Scientist: The target is bacterial holo-[acyl-carrier-protein] synthase.

Target sequence: MEIGVDCIPISRFKNIEKNKNLLKKIFTEKEMEYCLKRKPSKQHFAVRFAAKEAILKALYPLNIILPLNQIEILNQEKTGQPYVNIKNLPKKLNIKLSLSHAGNMAIAHALIYK

Starting nanobody: QVQLQESGGGLVQAGGSLRLSCAGSGRTEDIYQMAWFRQAPGKEREFVSSIRLIFGTTVYRDSVKGRFTIARDNAANAVYLQMNSLKPEDTAVYYCAAIVDFFSSPYWGQGTQVTVSS

Backbone model:
């Protein structure tokens, strides 16, 4: 069982919409669609970035390293609950995710188990 | 295609320091994460440290935190691993890795030997 946490200032994402090439390196098309239709978009990008970082921190004890845009953070339509989609994970793993923000900070917590 | 070359390995006494370098060539503008791994004889390759070029975020294996520092040299298109307070258990071949895109495996260097004597 592996755990990861990350916390990042939302303000780092103030102008992220202007850098389309950077967005594509970090986020999937579905993530960009979700975030960009919400105003302001910066907090939604920030919390997804924190989630990807938390997941990576939990993966590296398993000797797994992935591009950020291979870790897709989505929300359930009915509940809004966050969930993770990773296509090319070399092991079968369960990932639980909790996201929050307050003020200028986004935080994410990831739990990974078999 | 990306090619990586490690340097800076060698023999050092316990408590000493070494600085490893990883120089990239070829199509390097698409690299957005660089990492160091190490492999001791008879053991699996293990993660040591990484740096994300976005925001400069660094991550370390717990056993090296406070002793090792990863940093980027923007002028030389290189990544360094400063290794201080070296221990015999740090003895391994150290490999540099570059992460470029969704469809490709990491690019790996040839490795550089680090030997820490007691």

Every structure and binding outcome here is predicted rather than measured.

The first candidate is V59I, in the binder's CDR2, where valine rests against target Y60. Would swapping the starting design for it improve predicted binding?

Colleague: No, it's a lateral change. Isoleucine keeps target Y60 and also reaches K57, apparently to little effect. The starting design remains our reference, the best so far.

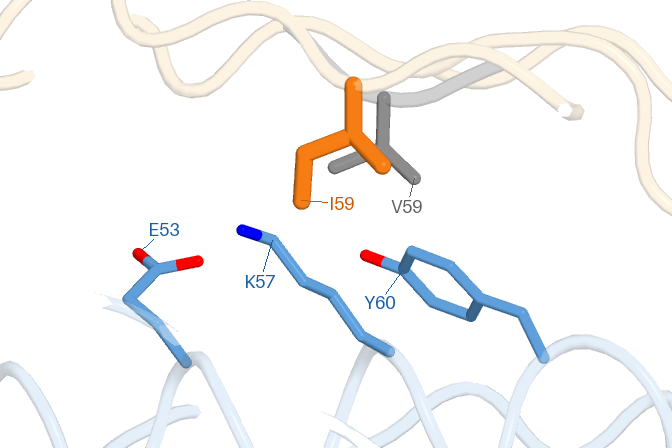
V59I beside target E53, K57 and Y60, with the old side chain gray, the new one orange and target residues blue. Only one of the repeated predictions is pictured each time, with dashes for its possible hydrogen bonds; the text goes by what most predictions agree on, which may be fewer bonds.

Scientist: In CDR3, binder I99 lies against target I65 and P67, while binder D101 only grazes P67. Is binding lost with I99V/D101L?

Colleague: No, a gain is predicted, and this becomes the reference. Valine keeps both contacts, and leucine meets target K25. Binder Y32 and R52 pick up target L68 and binder I54 reaches K25, though binder F55 leaves target R12. The loops may settle better, but neither substitution can be credited alone.

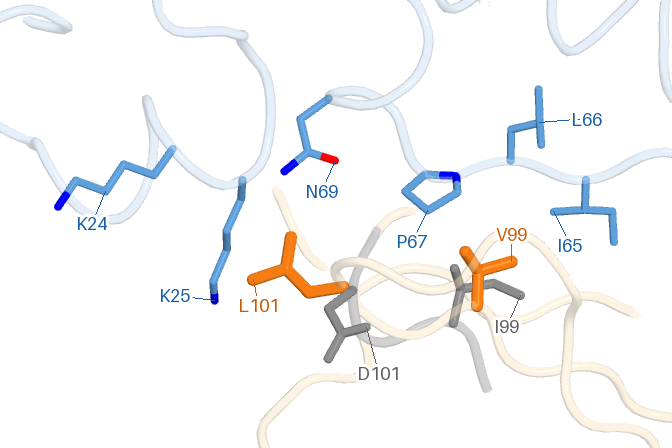
I99V/D101L with target K25, I65 and P67.

Scientist: Binder F55 in CDR2 sits among target F13, L22 and F49, and binder F103 in CDR3 brushes target P67 and Q70. Is F55P/F103L favourable or unfavourable for binding?

Colleague: Unfavourable in the prediction, so the reference stands. No reliable bound arrangement emerges, leaving no contacts to inspect. Proline may remove aromatic packing or distort the loop.

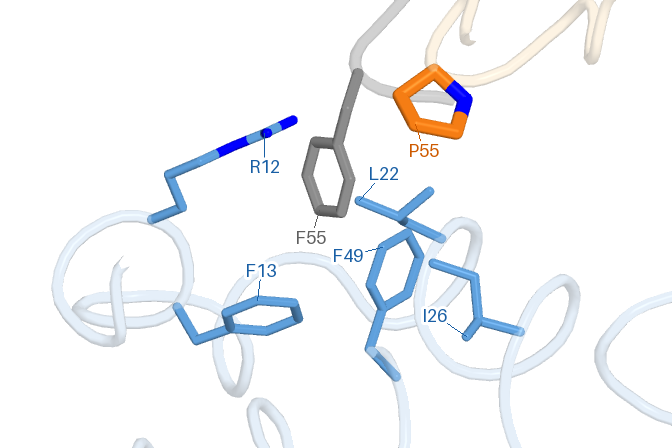
F55P with target F13, L22 and F49.

Scientist: Binder F102 in CDR3 only skims target N69 and Q70. Will F102N let the binder engage more strongly?

Colleague: Yes, more strongly as modelled, and it is carried forward. Asparagine skims the same pair, and binder R52 loses target L68, so the contacts don't explain the gain. A small polar residue may suit these polar neighbours better than a poorly buried ring.

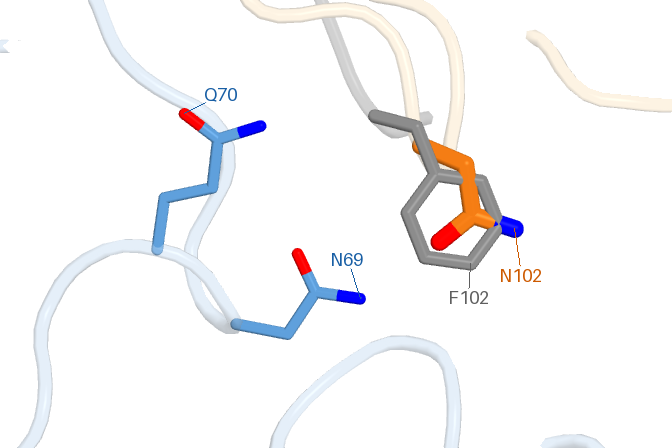
F102N with target N69 and Q70.

Scientist: Binder T57 in CDR2 hardly reaches target E53. Would swapping the reference for T57R improve our hit?

Colleague: Yes, a predicted improvement, and we keep it. Arginine forms a salt bridge with target D6, which probably outweighs having the positive target K57 nearby. Binder R52 regains target L68 but loses a hydrogen bond to target Y60.

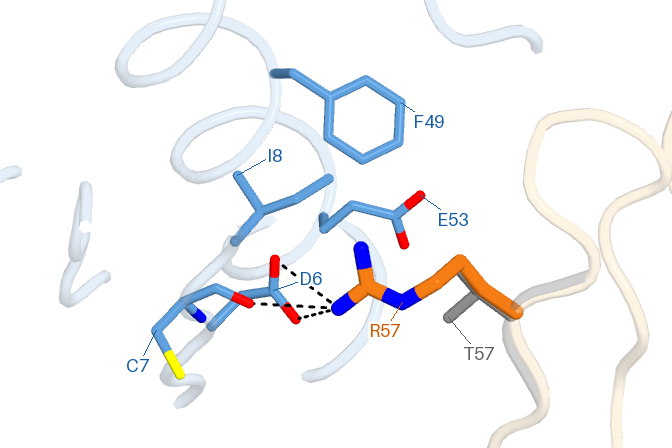
T57R with target D6, F49 and E53.

Scientist: Binder Q33 in CDR1 hydrogen-bonds to target Y60 and leans on I65. Is binding lost with Q33K?

Colleague: Yes, predicted binding declines sharply, and the reference stays. The binder can no longer be placed with confidence. A long, charged side chain may be hard to accommodate beside this largely nonpolar patch.

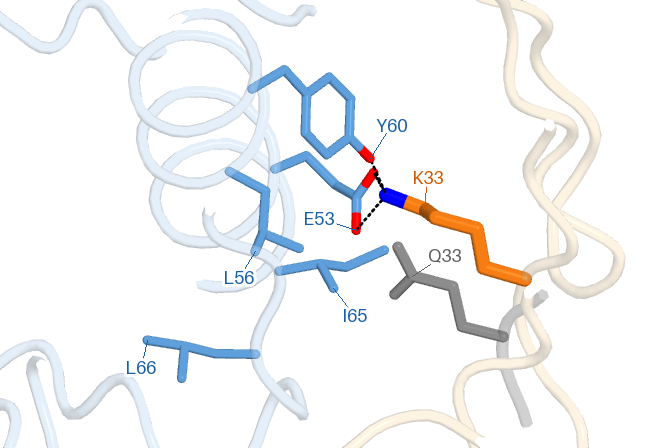
Q33K with target L56, Y60 and I65.

Scientist: Binder I54 in CDR2 contacts target L22, K25 and I26, while binder F103 just grazes target P67. Is I54V/F103E favourable or unfavourable?

Colleague: Neither; it looks neutral in the prediction and isn't adopted. Valine trades target K25 for F49, glutamate stays at the fringe, and binder R52 recovers its bond to target Y60. Either branched side chain seems adequate at position 54.

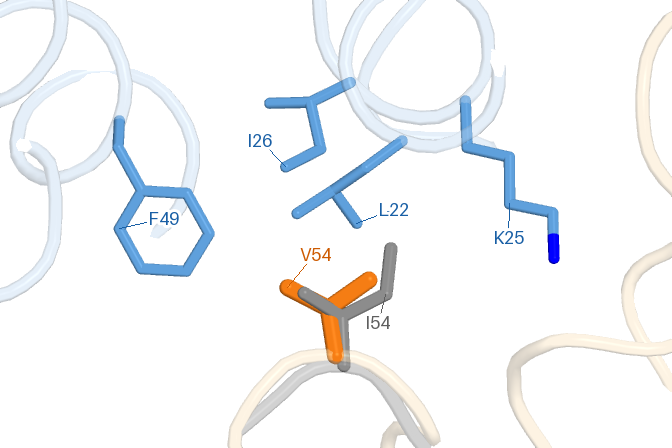
I54V with target L22, K25, I26 and F49.

Scientist: Binder R52 in CDR2 forms a salt bridge with target E53 and touches L68. Binder P106 in CDR3 rests on target I65. Will R52K/P106L engage the target more strongly?

Colleague: No, less strongly by prediction, so we keep the reference. Lysine retains both partners and hydrogen-bonds to target Y60. Leucine still meets target I65, now joined by binder F37. These contacts don't account for the decline.

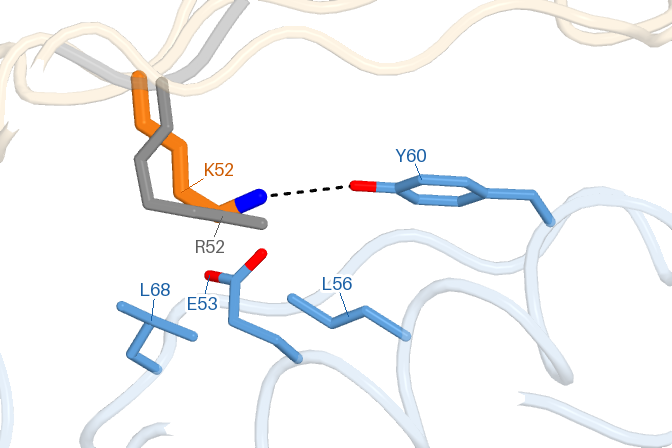
R52K with target E53, Y60 and L68.

Scientist: In CDR3, binder V100 scarcely meets target P67, and binder L101 lies along target K25. Would V100M/L101N improve on the reference?

Colleague: No, it's computed to be a lateral change, and the reference holds. Methionine remains peripheral. Asparagine keeps target K25 and adds a backbone hydrogen bond with N69, while binder R52 bonds to target Y60. The new bonds may only repay the cost of shedding water.

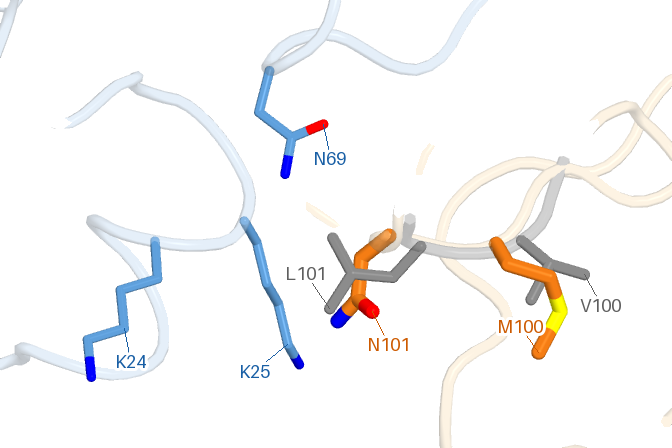
V100M/L101N with target K24, K25 and N69.

Scientist: Binder R52 still pairs with target E53 and touches L68, while its CDR2 neighbour L53 has no stable target contact. Is binding lost with R52L/L53F?

Colleague: No, it's predicted to be gained, making this the reference. The salt bridge goes, but leucine nestles against target F49 and L68, and binder S50 meets target Y60. The new phenylalanine finds no steady partner. Nonpolar packing may suit position 52 better than charge, though an indirect effect of L53F is possible.

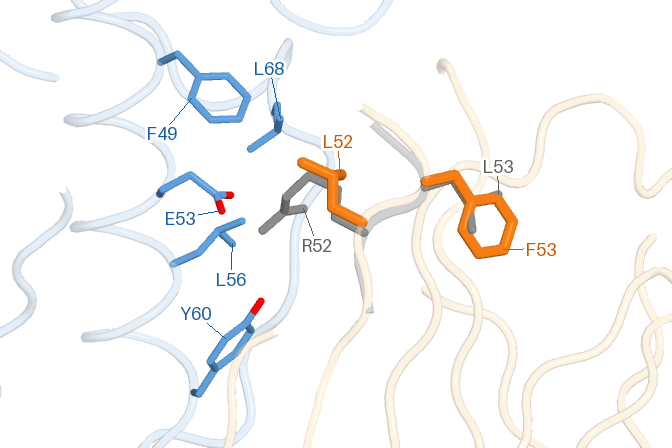
R52L/L53F with target F49, E53 and L68.

Scientist: Binder F55 now lies against target I8, F13 and F49, and binder L101 against target K25. Is F55L/L101D favourable or unfavourable?

Colleague: Unfavourable, as modelled, and neither is kept. Leucine retains target F49 and makes a backbone hydrogen bond with R12, but loses I8 and F13. Aspartate forms a salt bridge with target K25. The lost ring packing plausibly costs more than these polar contacts return.

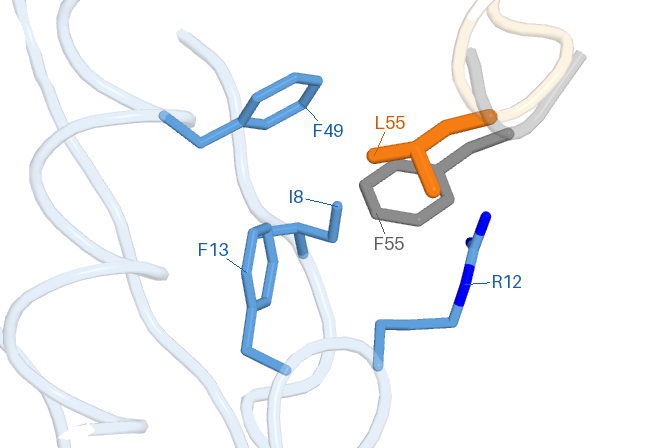
F55L with target I8, R12, F13 and F49.

Scientist: Binder Q33 bonds to target Y60 and touches I65, and binder V99 sits on target I65 and P67. Will Q33E/V99L make the binder engage more strongly?

Colleague: No, far less strongly in the prediction, so the reference is unchanged. Glutamate keeps the bond to target Y60 but loses I65, while leucine keeps valine's partners. Together with Q33K, this suggests charge is poorly tolerated at 33, although extra bulk at 99 could contribute.

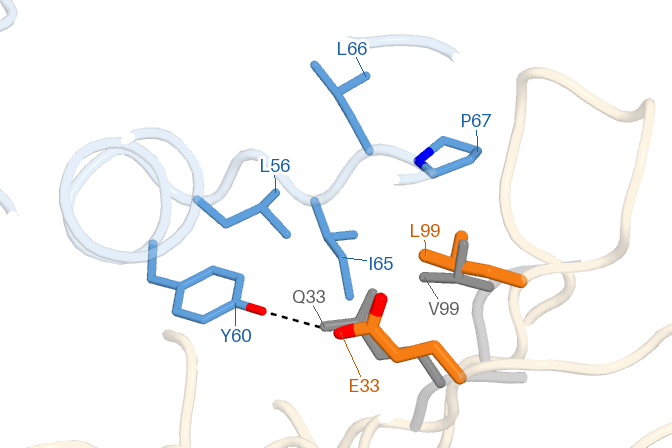
Q33E/V99L with target Y60, I65 and P67.

Scientist: Binder Y32 in CDR1 rests on target P67 and hydrogen-bonds to the L68 backbone. Binder V99 contacts target I65 and P67. Would moving to Y32R/V99A improve our hit?

Colleague: Yes, an improvement is predicted, and both go forward. Alanine meets target I65, L66 and P67. Arginine keeps P67, but loses the hydrogen bond and sits near the like charge of target K25. Binder F37, I54 and F55 gain target I65, F49 and R12 respectively, while binder Q33 loses I65. A smaller residue at 99 may let the surfaces draw closer, though its effect isn't isolated.

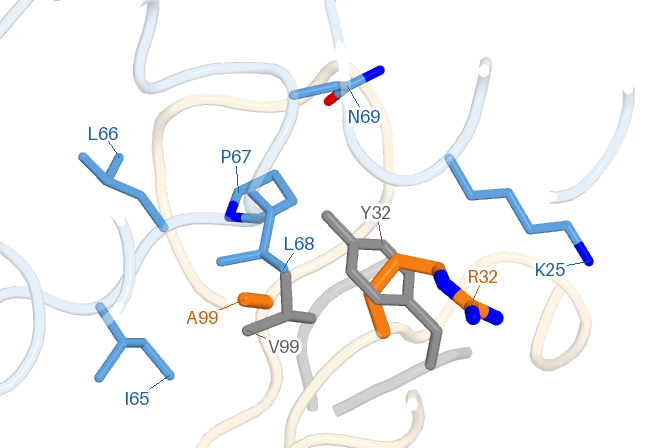
Y32R/V99A with target K25, I65, L66 and P67.

Scientist: Binder Q33 retains its hydrogen bond to target Y60, and binder F103 lightly brushes target P67 and Q70. Is binding lost with Q33N/F103E?

Colleague: No, predicted binding rises, and this becomes the reference. Asparagine bonds to the backbone of target L66 instead, while glutamate remains marginal. Binder N102 gains a backbone hydrogen bond with target N69, and binder F37 leaves target I65. The shorter neutral amide may fit better. F103E was part of a neutral pair earlier, which points toward Q33N without proving it.

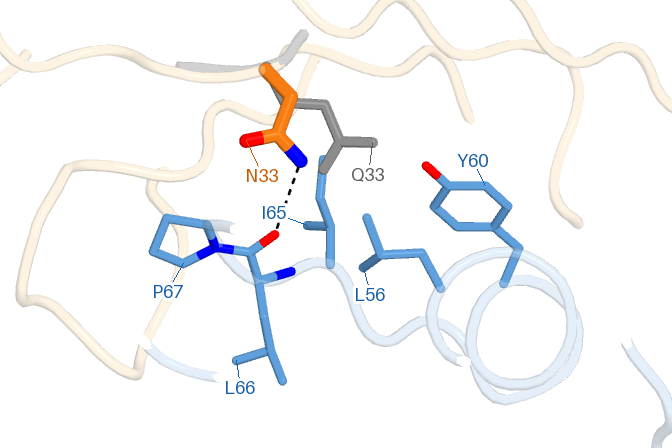
Q33N with target Y60, I65 and L66.

Scientist: Binder N102 now hydrogen-bonds with target N69 through both backbone and side chain. Is N102T favourable or unfavourable?

Colleague: Unfavourable by prediction, so asparagine stays. Threonine makes no lasting contact, and binder R57 loses target F49. Binder E103 gains a backbone hydrogen bond with target Q70 and binder S104 meets target N88, but these apparently cannot replace the bonds to N69.

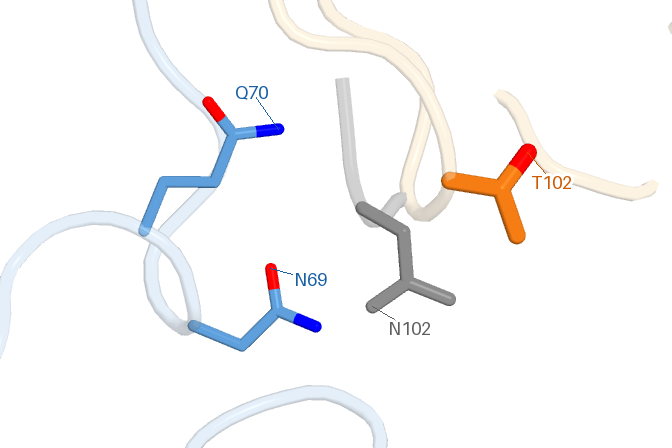
N102T with target N69 and Q70.

Scientist: Binder F55 is nested among target I8, R12, F13 and F49, and binder N102 bonds to target N69. Will F55V/N102E let the binder engage more strongly?

Colleague: No, it's expected to engage less strongly, and the reference stays. Valine reaches only target F49, and glutamate exchanges N69 for a backbone hydrogen bond with Q70. Other contacts shift too: binder A35 and F37 gain target I65, while binder R45 and L52 lose their bond to target N63 and packing with F49, respectively. Losing either the ring or the amide could explain the decline.

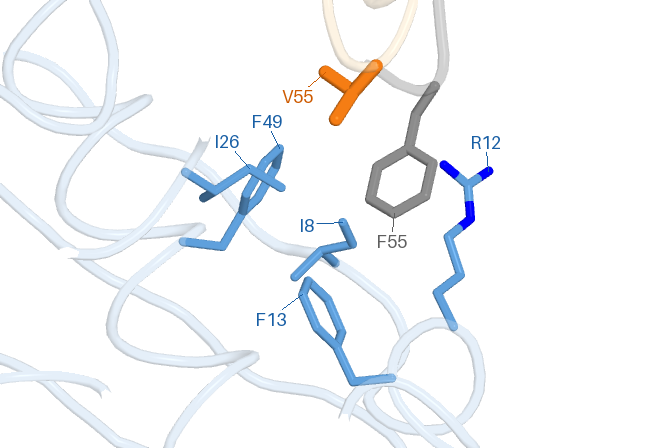
F55V with target I8, R12, F13 and F49.

Scientist: Which design comes out best overall?

Colleague: The one carrying Y32R/Q33N/R52L/L53F/T57R/I99A/D101L/F102N/F103E. It is predicted to bind far better than the start, with a confidently modelled interface.

Its sequence: QVQLQESGGGLVQAGGSLRLSCAGSGRTEDIRNMAWFRQAPGKEREFVSSILFIFGRTVYRDSVKGRFTIARDNAANAVYLQMNSLKPEDTAVYYCAAAVLNESSPYWGQGTQVTVSS

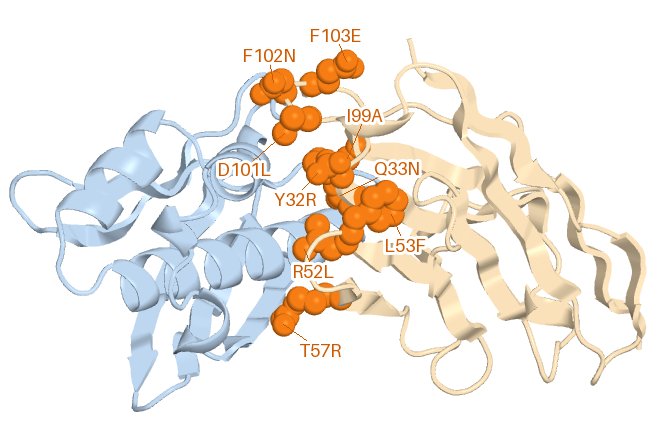
The whole final complex, with the target pale blue, the binder pale orange and side chains that differ from the start as orange spheres.

Scientist: What does this target want from a binder?

Colleague: The predictions favour a hydrophobic CDR2 surface: phenylalanine at binder position 55 against target I8, R12, F13 and F49, isoleucine or valine at 54 against target L22 and I26, and leucine at 52 against target F49 and L68. Beside these, binder R57 helps as a single substitution, and in the final design pairs with target D6 and E53.

Along target I65 to P67, they favour compact residues, with alanine at binder position 99 and a neutral asparagine at 33 bonding to the target backbone. Asparagine at binder position 102 suits target N69. Binder framework residues R45 and F47 add contacts with target N63 and Y60.

They argue against charge at binder position 33, giving up the ring at 55, added bulk at 99, and replacing asparagine at 102. The preferences at 52, 54, 55 and 99 rest on paired substitutions, so they are less certain. An extra salt bridge or hydrogen bond does not by itself ensure better predicted binding.